A tryptophan in a loop of 60S ribosomal protein L22 lies at the centre of the site discussed here, with a nanobody gathered around its broad ring. The target is a component of the large subunit of the eukaryotic ribosome. Every structure and outcome below comes from computation, and none has been measured in an experiment.

The target sequence: MAPTTARSAKNRQQKVTKKYIINASQPANDKIFDVSAFEKFLHDRIKVEGRVGNLGESVQISQVGDGKIEVITHIPFSGRYLKYLTKKFLKKQQLRDWLRVVSASKGVYELRFYNIVQDEAEEDDE

The starting nanobody: QVQLQESGGGLVQAGGSLRLSCAASGRTDSILLMGWFRQAPGTEREFVAAILWELGRPYYADSVKGRFTISIDKAKNTVYLQMNSLKPEDTAVYYCAARLNPYRPSPDDYWGQGTQVTVSS

Backbone model:
């Protein structure tokens, strides 16, 4: 096995741009979920290069539309990580008994009360 | 600040019906939503149904949708759970819960003591 530089250097990684949507429109409109607090939580907790508070230009977080958060990433970034953080925020807000995070489609997550249909495709293909 | 008192539990045969009530008292003017959870022995507590206090919009777990109906009577500060077509799998202690304004720095949830529902075959 030959050691190579392909395993180690972040500045040698290809740029990978992805867009994620966390749709909290219904619970935000019903005043159950605080979108601005969630946006701040993501700003504070997303790790880049193992460090929080290190978003720079690599991860851009904004509110789009009514009650949606858009996360644009220019580094390798998994939807599972975003889903994990969203669940962590729900737990912090004591909302985990009431709301769940459902994968609506690839890269799109939705906050719902439990409902008839569960989308079990909760993991992005990384 | 909010006290919840459940009633209406009991023993019923499969296919039967029960109506649970949960009366809220105390500082009820800040209730955002109320709901029901249930827990069978050896399981985690699970969501059953919730209703927004102001709008009356209901939410249901998949396992009960079409069989259970949640409703409110604001004049009595009471939420109801009408449970029809009961199955042995519905056997559990049912807990009423209320969530007050979630935008406070420390959101408060309040829970009742629970009422037993037993569905026999």
């Amino acid at each position: 096995m030959a050691p190579t530089t392909a395993r180690s250097a972040k500045n040698r990684q290809q740029k990978v741009t992805k867009k994620y949507i966390i749709n909290a429109s219904q619970p935000a409109n019903d005043k159950i979920f605080d979108v601005s607090a969630f946006e701040k939580f993501l700003h504070d907790r997303i790790k880049v290069e193992g460090r929080v508070g290190n978003l720079g230009e690599s991860v851009q977080i904004s509110q789009v539309g009514d009650g949606k958060i858009e996360v644009i990433t220019h580094i390798p970034f998994s939807g599972r990580y975003l889903k994990y953080l969203t669940k962590k925020f729900l737990k912090k807000q004591q909302l985990r008994d009431w709301l769940r995070v459902v994968s609506a489609s690839k890269g799109v997550y939705e906050l719902r009360f439990y409902n008839i249909v569960q989308d079990e495709a909760e993991e992005d293909d990384e | 600040q909010v006290q919840l008192q459940e009633s209406g539990g009991g023993l019923v045969q499969a296919g039967g019906s029960l109506r649970l009530s949960c009366a809220a008292s105390g500082r009820t003017d800040s209730i955002l939503l109320m709901g029901w959870f249930r827990q069978a022995p050896g399981t985690e507590r699970e969501f059953v149904a919730a209703i927004l206090w102001e709008l009356g919009r209901p939410y249901y777990a998949d396992s009960v949708k079409g069989r259970f109906t949640i409703s409110i009577d604001k004049a009595k500060n009471t939420v109801y759970l009408q449970m029809n077509s009961l199955k042995p799998e519905d056997t559990a202690v049912y807990y009423c819960a209320a969530r007050l304004n979630p935008y406070r720095p420390s959101p408060d949830d309040y829970w009742g003591q629970g009422t037993q529902v037993t569905v026999s075959s």

Residues are numbered sequentially along each chain, without an antibody numbering scheme. The tryptophan is the target's W98, and with nearby F113 and I32 it offers a hydrophobic surface. Around it lie polar residues, including D30, Q93, Q94 and D97. The nanobody meets this site with all three CDRs and part of its framework. Each variant makes one substitution in the working design, the best so far, and is compared with it.

The first variant is D109→N in CDR3, where the aspartate hydrogen-bonds to the target's W98. The modelled interface improves. Asparagine keeps that bond and adds one to the backbone of the target's Q94, while the binder's Y59 and W111 pick up contacts with the target's Q26 and D97, respectively. An amide can donate hydrogen bonds as well as accept them, and shedding a negative charge near D97 may also help. N109 enters the working design.

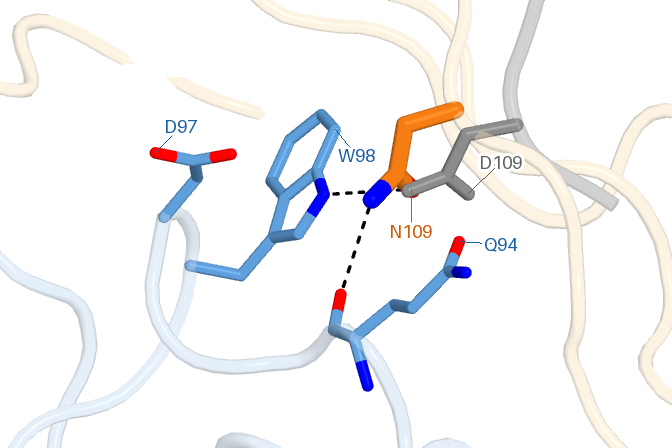
D109→N beside the target's Q94, D97 and W98, with the old side chain in gray, the new one in orange and target residues in blue. Only one of the repeated predictions is pictured each time, with dashes for its possible hydrogen bonds; the description keeps to bonds found in a majority of the models.

In CDR2, R57→I replaces an arginine that lies against the target's D30 and forms a salt bridge with it. The predicted effect is negative. Isoleucine makes no lasting contact with the target, presumably because it has neither the reach nor the charge to engage the carboxylate.

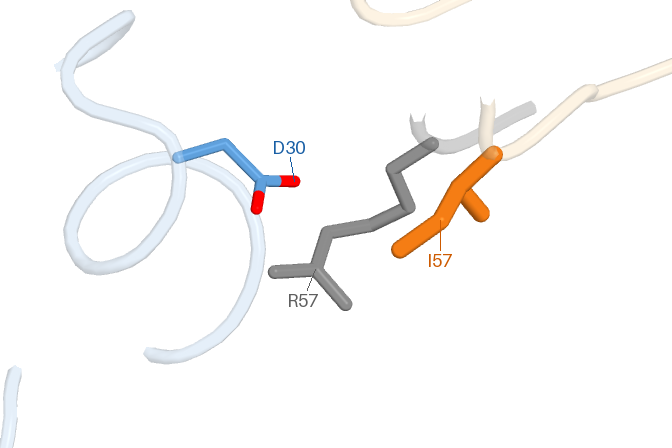
R57→I, shown with the target's D30.

N109→Q lengthens by one carbon the side chain that bonds to the target's W98 and the backbone of Q94. Here the modelled interface deteriorates. Glutamine still bonds to W98, but only rests against Q94. The amide is the same, so the likely problem is that the longer linker puts it out of position for the backbone bond.

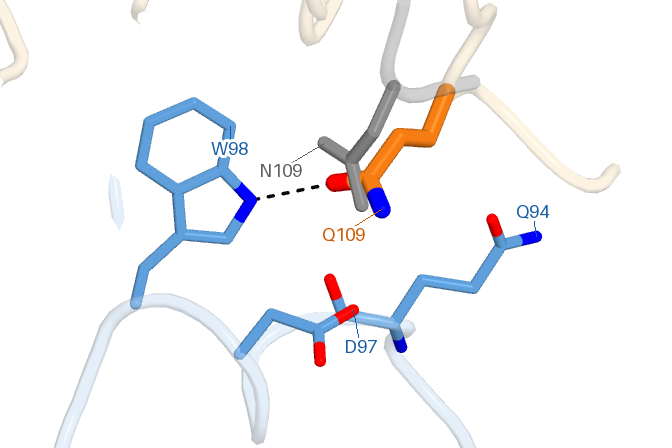
N109→Q near the target's Q94, D97 and W98.

The CDR2 substitution L52→I swaps one isomer for another at a position touching the target's D30 and I32. Its predicted effect is positive. Isoleucine keeps both contacts, and the binder's Y59 now nestles against D30, although its L33 loses touch with the target's I32. Branching closer to the backbone may let the neighbouring side chains settle more comfortably. The working design now carries L52→I/D109→N.

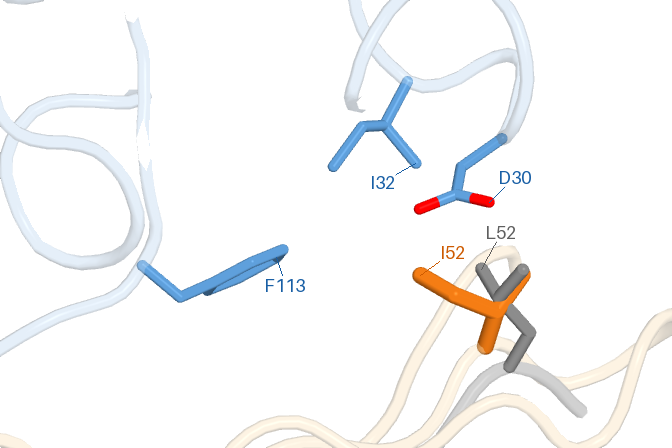
L52→I with the target's D30, I32 and F113.

A98→D puts a carboxylate into CDR3, where the binder's alanine only grazes the target's W98. The modelled interface deteriorates sharply. The aspartate is just as marginal a contact, and the binder's L33 trades the target's F113 for I32. These small shifts hardly explain so large a loss, though an unpaired charge near the hydrophobic centre could be costly.

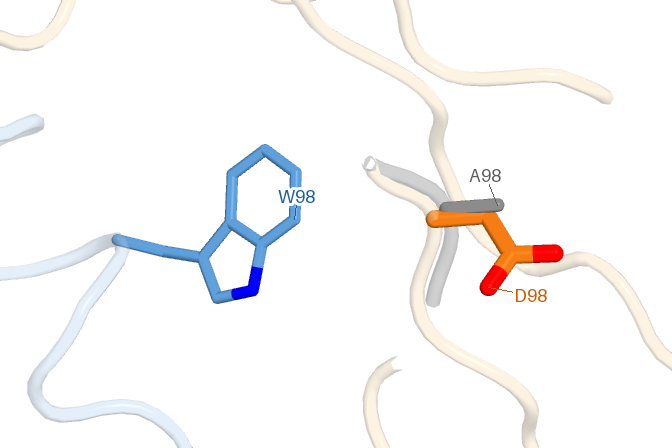
The binder's A98→D beside the target's W98.

In CDR1, L32→F enlarges a leucine that just brushes the target's K31 and I32. The predicted effect is strongly negative. The ring presses against D30, K31 and I32, and the binder's Y103 reaches the target's D34, but its Y59 no longer lies snugly against D30. Extra contact need not mean a better fit, and this ring may be disturbing the arrangement around D30.

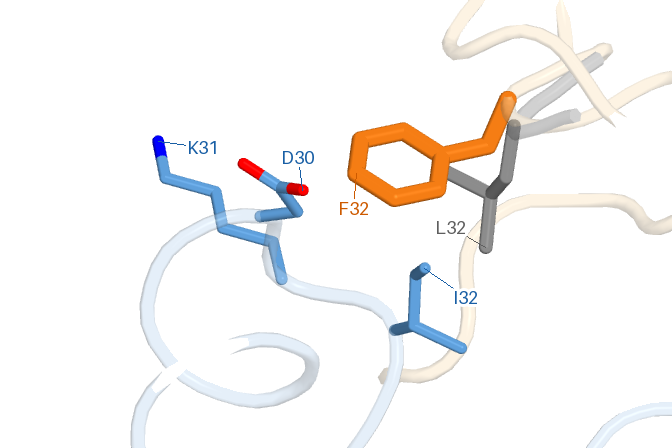
The binder's L32→F with the target's D30, K31 and I32.

G35→A adds a single methyl group to a CDR1 glycine at the very edge of contact with the target's W98. The result is a large deterioration of the modelled interface. Alanine touches the ring, but the binder's A50 loses its own contact with it, and N109 lies against it without the hydrogen bond. The binder's L33 also replaces I52 against the target's I32. Glycine probably supplies space that the tryptophan needs to sit properly.

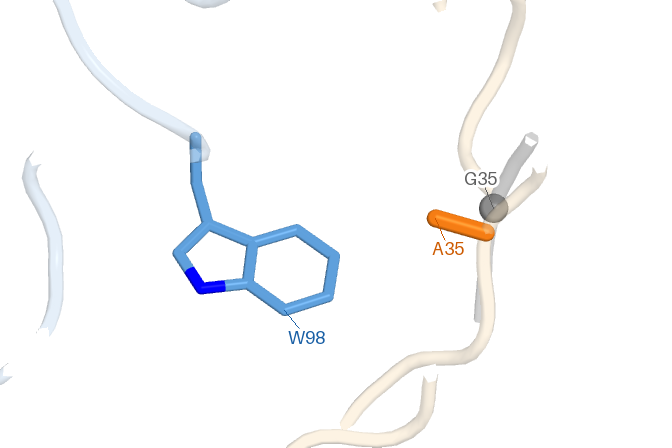
G35→A next to the target's W98.

L33→F, also in CDR1, alters a leucine that rests on the target's W98 and F113. This has a negative predicted effect. Phenylalanine keeps both partners and adds the target's I32, and the binder's L55 meets D30, but its R99 comes away from W98. An aromatic ring is chemically at home here, so its size and flat shape are the more likely trouble.

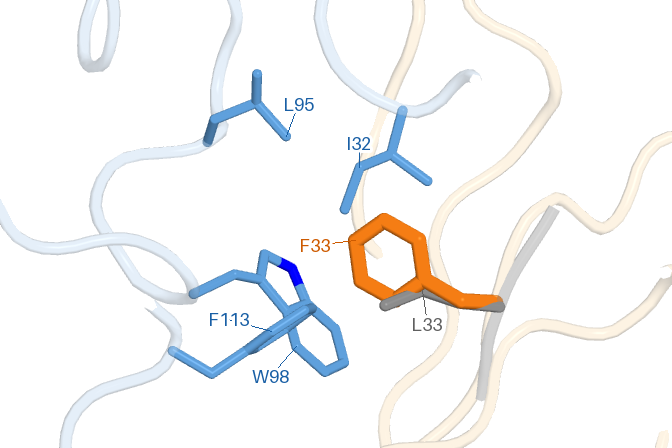
L33→F among the target's I32, L95, W98 and F113.

At the base of CDR3, A97→M extends an alanine that sits against the target's W98. The modelled interface deteriorates badly. Methionine touches both W98 and the target's D97, with no contacts lost elsewhere. The contacts alone do not account for the outcome, but a long side chain may be cramped where a methyl group fits.

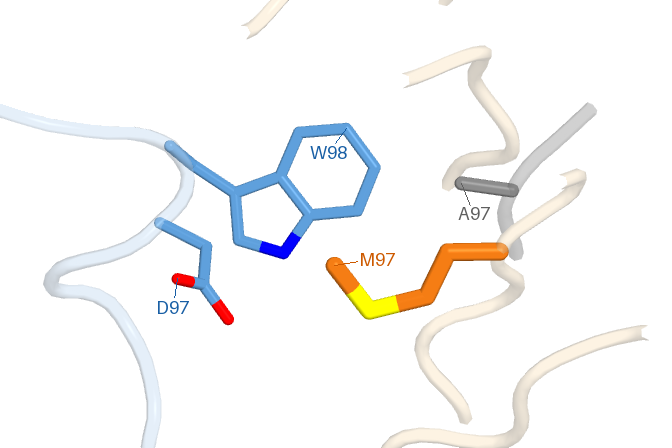
The binder's A97→M with the target's D97 and W98.

Y59→F removes the hydroxyl from a CDR2 tyrosine that lies against the target's Q26, D30 and F113 and hydrogen-bonds to D30. The predicted effect is negative. The ring keeps Q26 and F113 but loses D30 entirely, while the binder's L32 and L33 settle against the target's I32. The hydroxyl appears to be a useful link to the carboxylate.

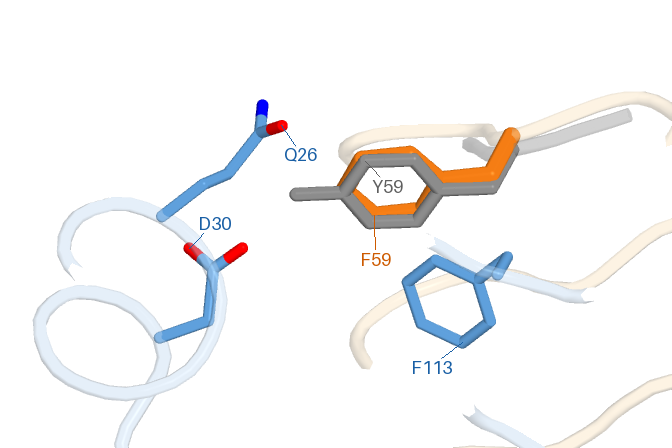
Y59→F with the target's Q26, D30 and F113.

Y59→W exchanges the same tyrosine, with its bond to D30, for a larger aromatic that can also donate a hydrogen bond. The modelled interface deteriorates by a wide margin. Tryptophan does bond to D30 and touches Q26 and F113, but it gives up the close packing against D30, and the binder's I52 yields the target's I32 to L33. Taken with the phenylalanine variant, this suggests that the position needs both a donor and a ring of tyrosine's size.

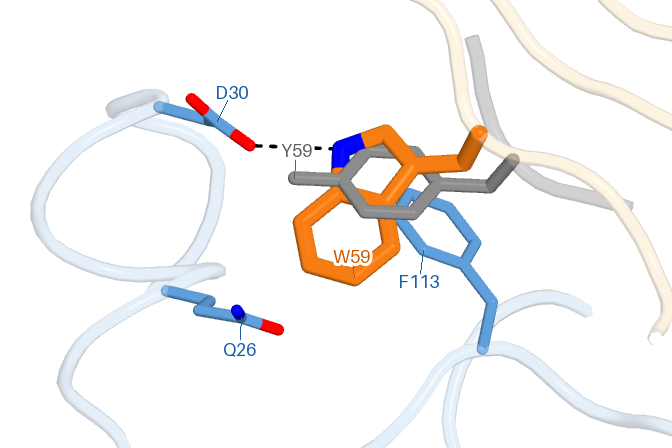
Y59→W with the target's Q26, D30 and F113.

A97→Y places an aromatic ring where the binder's small alanine meets the target's W98. The predicted effect is heavily negative. No reliable binding arrangement emerges for this variant, so there are no new contacts to interpret. As with methionine, the simplest inference is a lack of room.

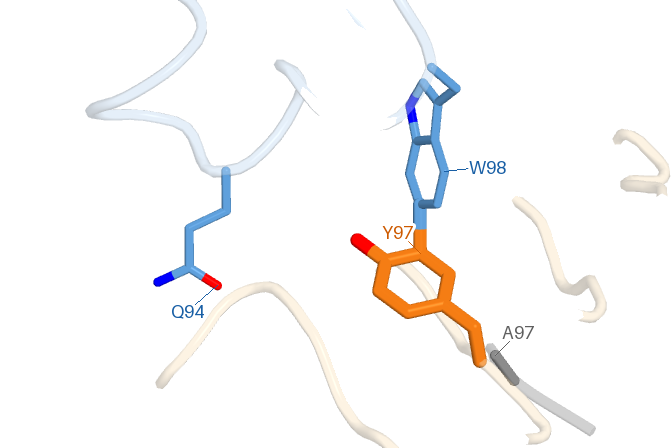
The binder's A97→Y with the target's Q94 and W98.

I52→K brings a positive charge to the CDR2 position that touches the target's D30 and I32. A steep deterioration of the modelled interface follows. Lysine stays against D30 and bonds to its backbone, but forms no salt bridge and loses I32, while the binder's A50 parts from the target's F113. Leucine and isoleucine both reach I32, so hydrophobic contact seems to matter more here than a charge opposite to that of D30.

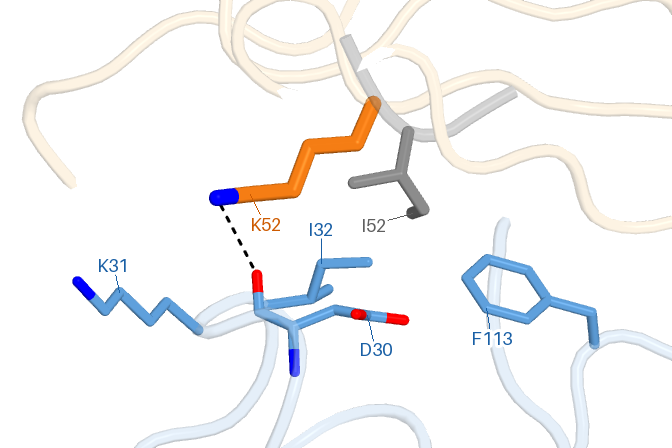
I52→K with the target's D30, K31, I32 and F113.

D108→R reverses the charge of a CDR3 residue that leans on the target's Q94 and hydrogen-bonds to it through the backbone. The modelled interface is essentially unchanged in quality. Arginine only skims Q94, which suggests that the aspartate's contacts contribute little or are offset in some way. The working design keeps D108.

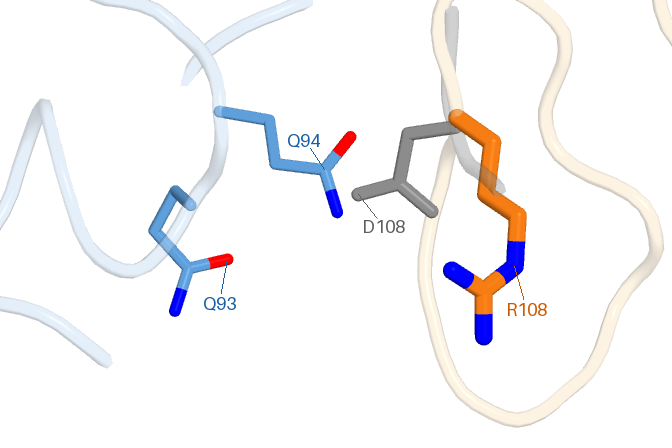
D108→R near the target's Q93 and Q94.

R99→P replaces a CDR3 arginine that bonds to the backbone of the target's Q93 and Q94 and lies along L95 and W98. The predicted effect is negative. Proline retains only W98. The binder's N109 switches its bond from Q94 to the target's D97, its W111 leaves D97, and its F47 and L55 gain contacts with W98 and D30, respectively. Proline cannot donate hydrogen bonds, so a looser hold on this stretch of target backbone is the probable cause.

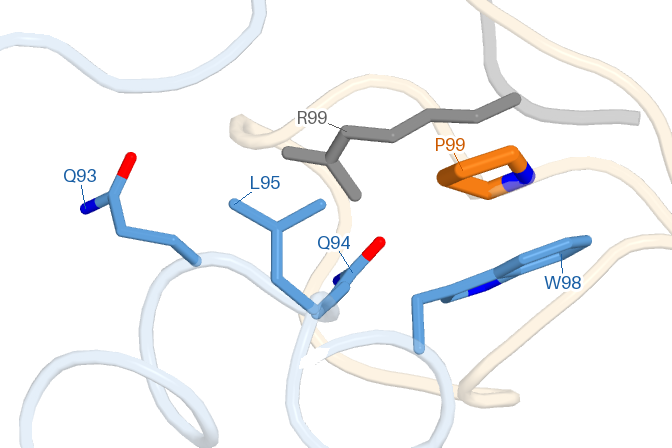
R99→P with the target's Q93, Q94, L95 and W98.

L32→P puts a rigid ring into CDR1, in place of the leucine that lightly touches the target's K31 and I32. The modelled interface deteriorates. Proline keeps just a faint contact with I32. The binder's L33 and P102 close in on that residue and Y103 reaches the target's D34, but Y59 loses its packing against D30. Phenylalanine at position 32 disrupts the same packing, so leucine may help indirectly by keeping its neighbours in place.

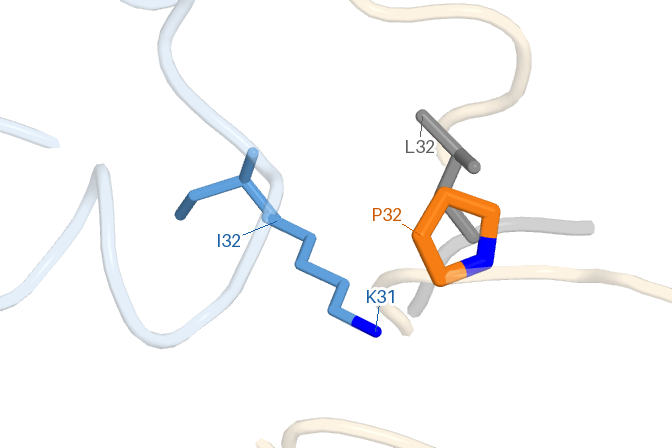
The binder's L32→P with the target's K31 and I32.

The best design overall is L52→I/D109→N. Together these two conservative substitutions give a large predicted improvement over the start, although the modelled interface is only moderately certain.

The final sequence: QVQLQESGGGLVQAGGSLRLSCAASGRTDSILLMGWFRQAPGTEREFVAAIIWELGRPYYADSVKGRFTISIDKAKNTVYLQMNSLKPEDTAVYYCAARLNPYRPSPDNYWGQGTQVTVSS

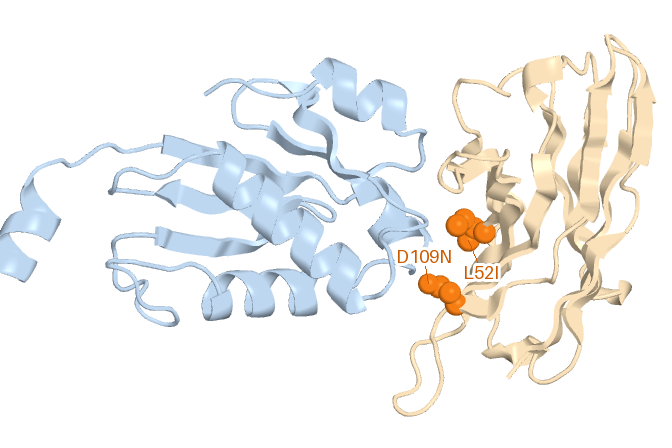
The whole final complex, with the target in pale blue, the binder in pale orange and the side chains that differ from the start as orange spheres.

The predictions favor a binder that surrounds the target's W98 without crowding it. That means the small G35 and A97 beside the ring, an alanine rather than an aspartate at binder position 98, and leucine at 33 spanning W98 and F113. The binder's F37, F47 and A50 complete this hydrophobic bed, though they are not varied here.

Around the target's D30, the preferred set is arginine at 57 for the salt bridge, tyrosine at 59 for its ring and hydroxyl, and isoleucine at 52 to reach the target's I32. On the other side, the backbone of Q93 and Q94 is best served by hydrogen-bond donors of the right length, arginine at 99 and asparagine at 109, while position 108 tolerates a charge reversal. The changes to avoid are added bulk near W98, larger rings at binder positions 32, 33 and 59, lysine at 52, and proline at 32 or 99.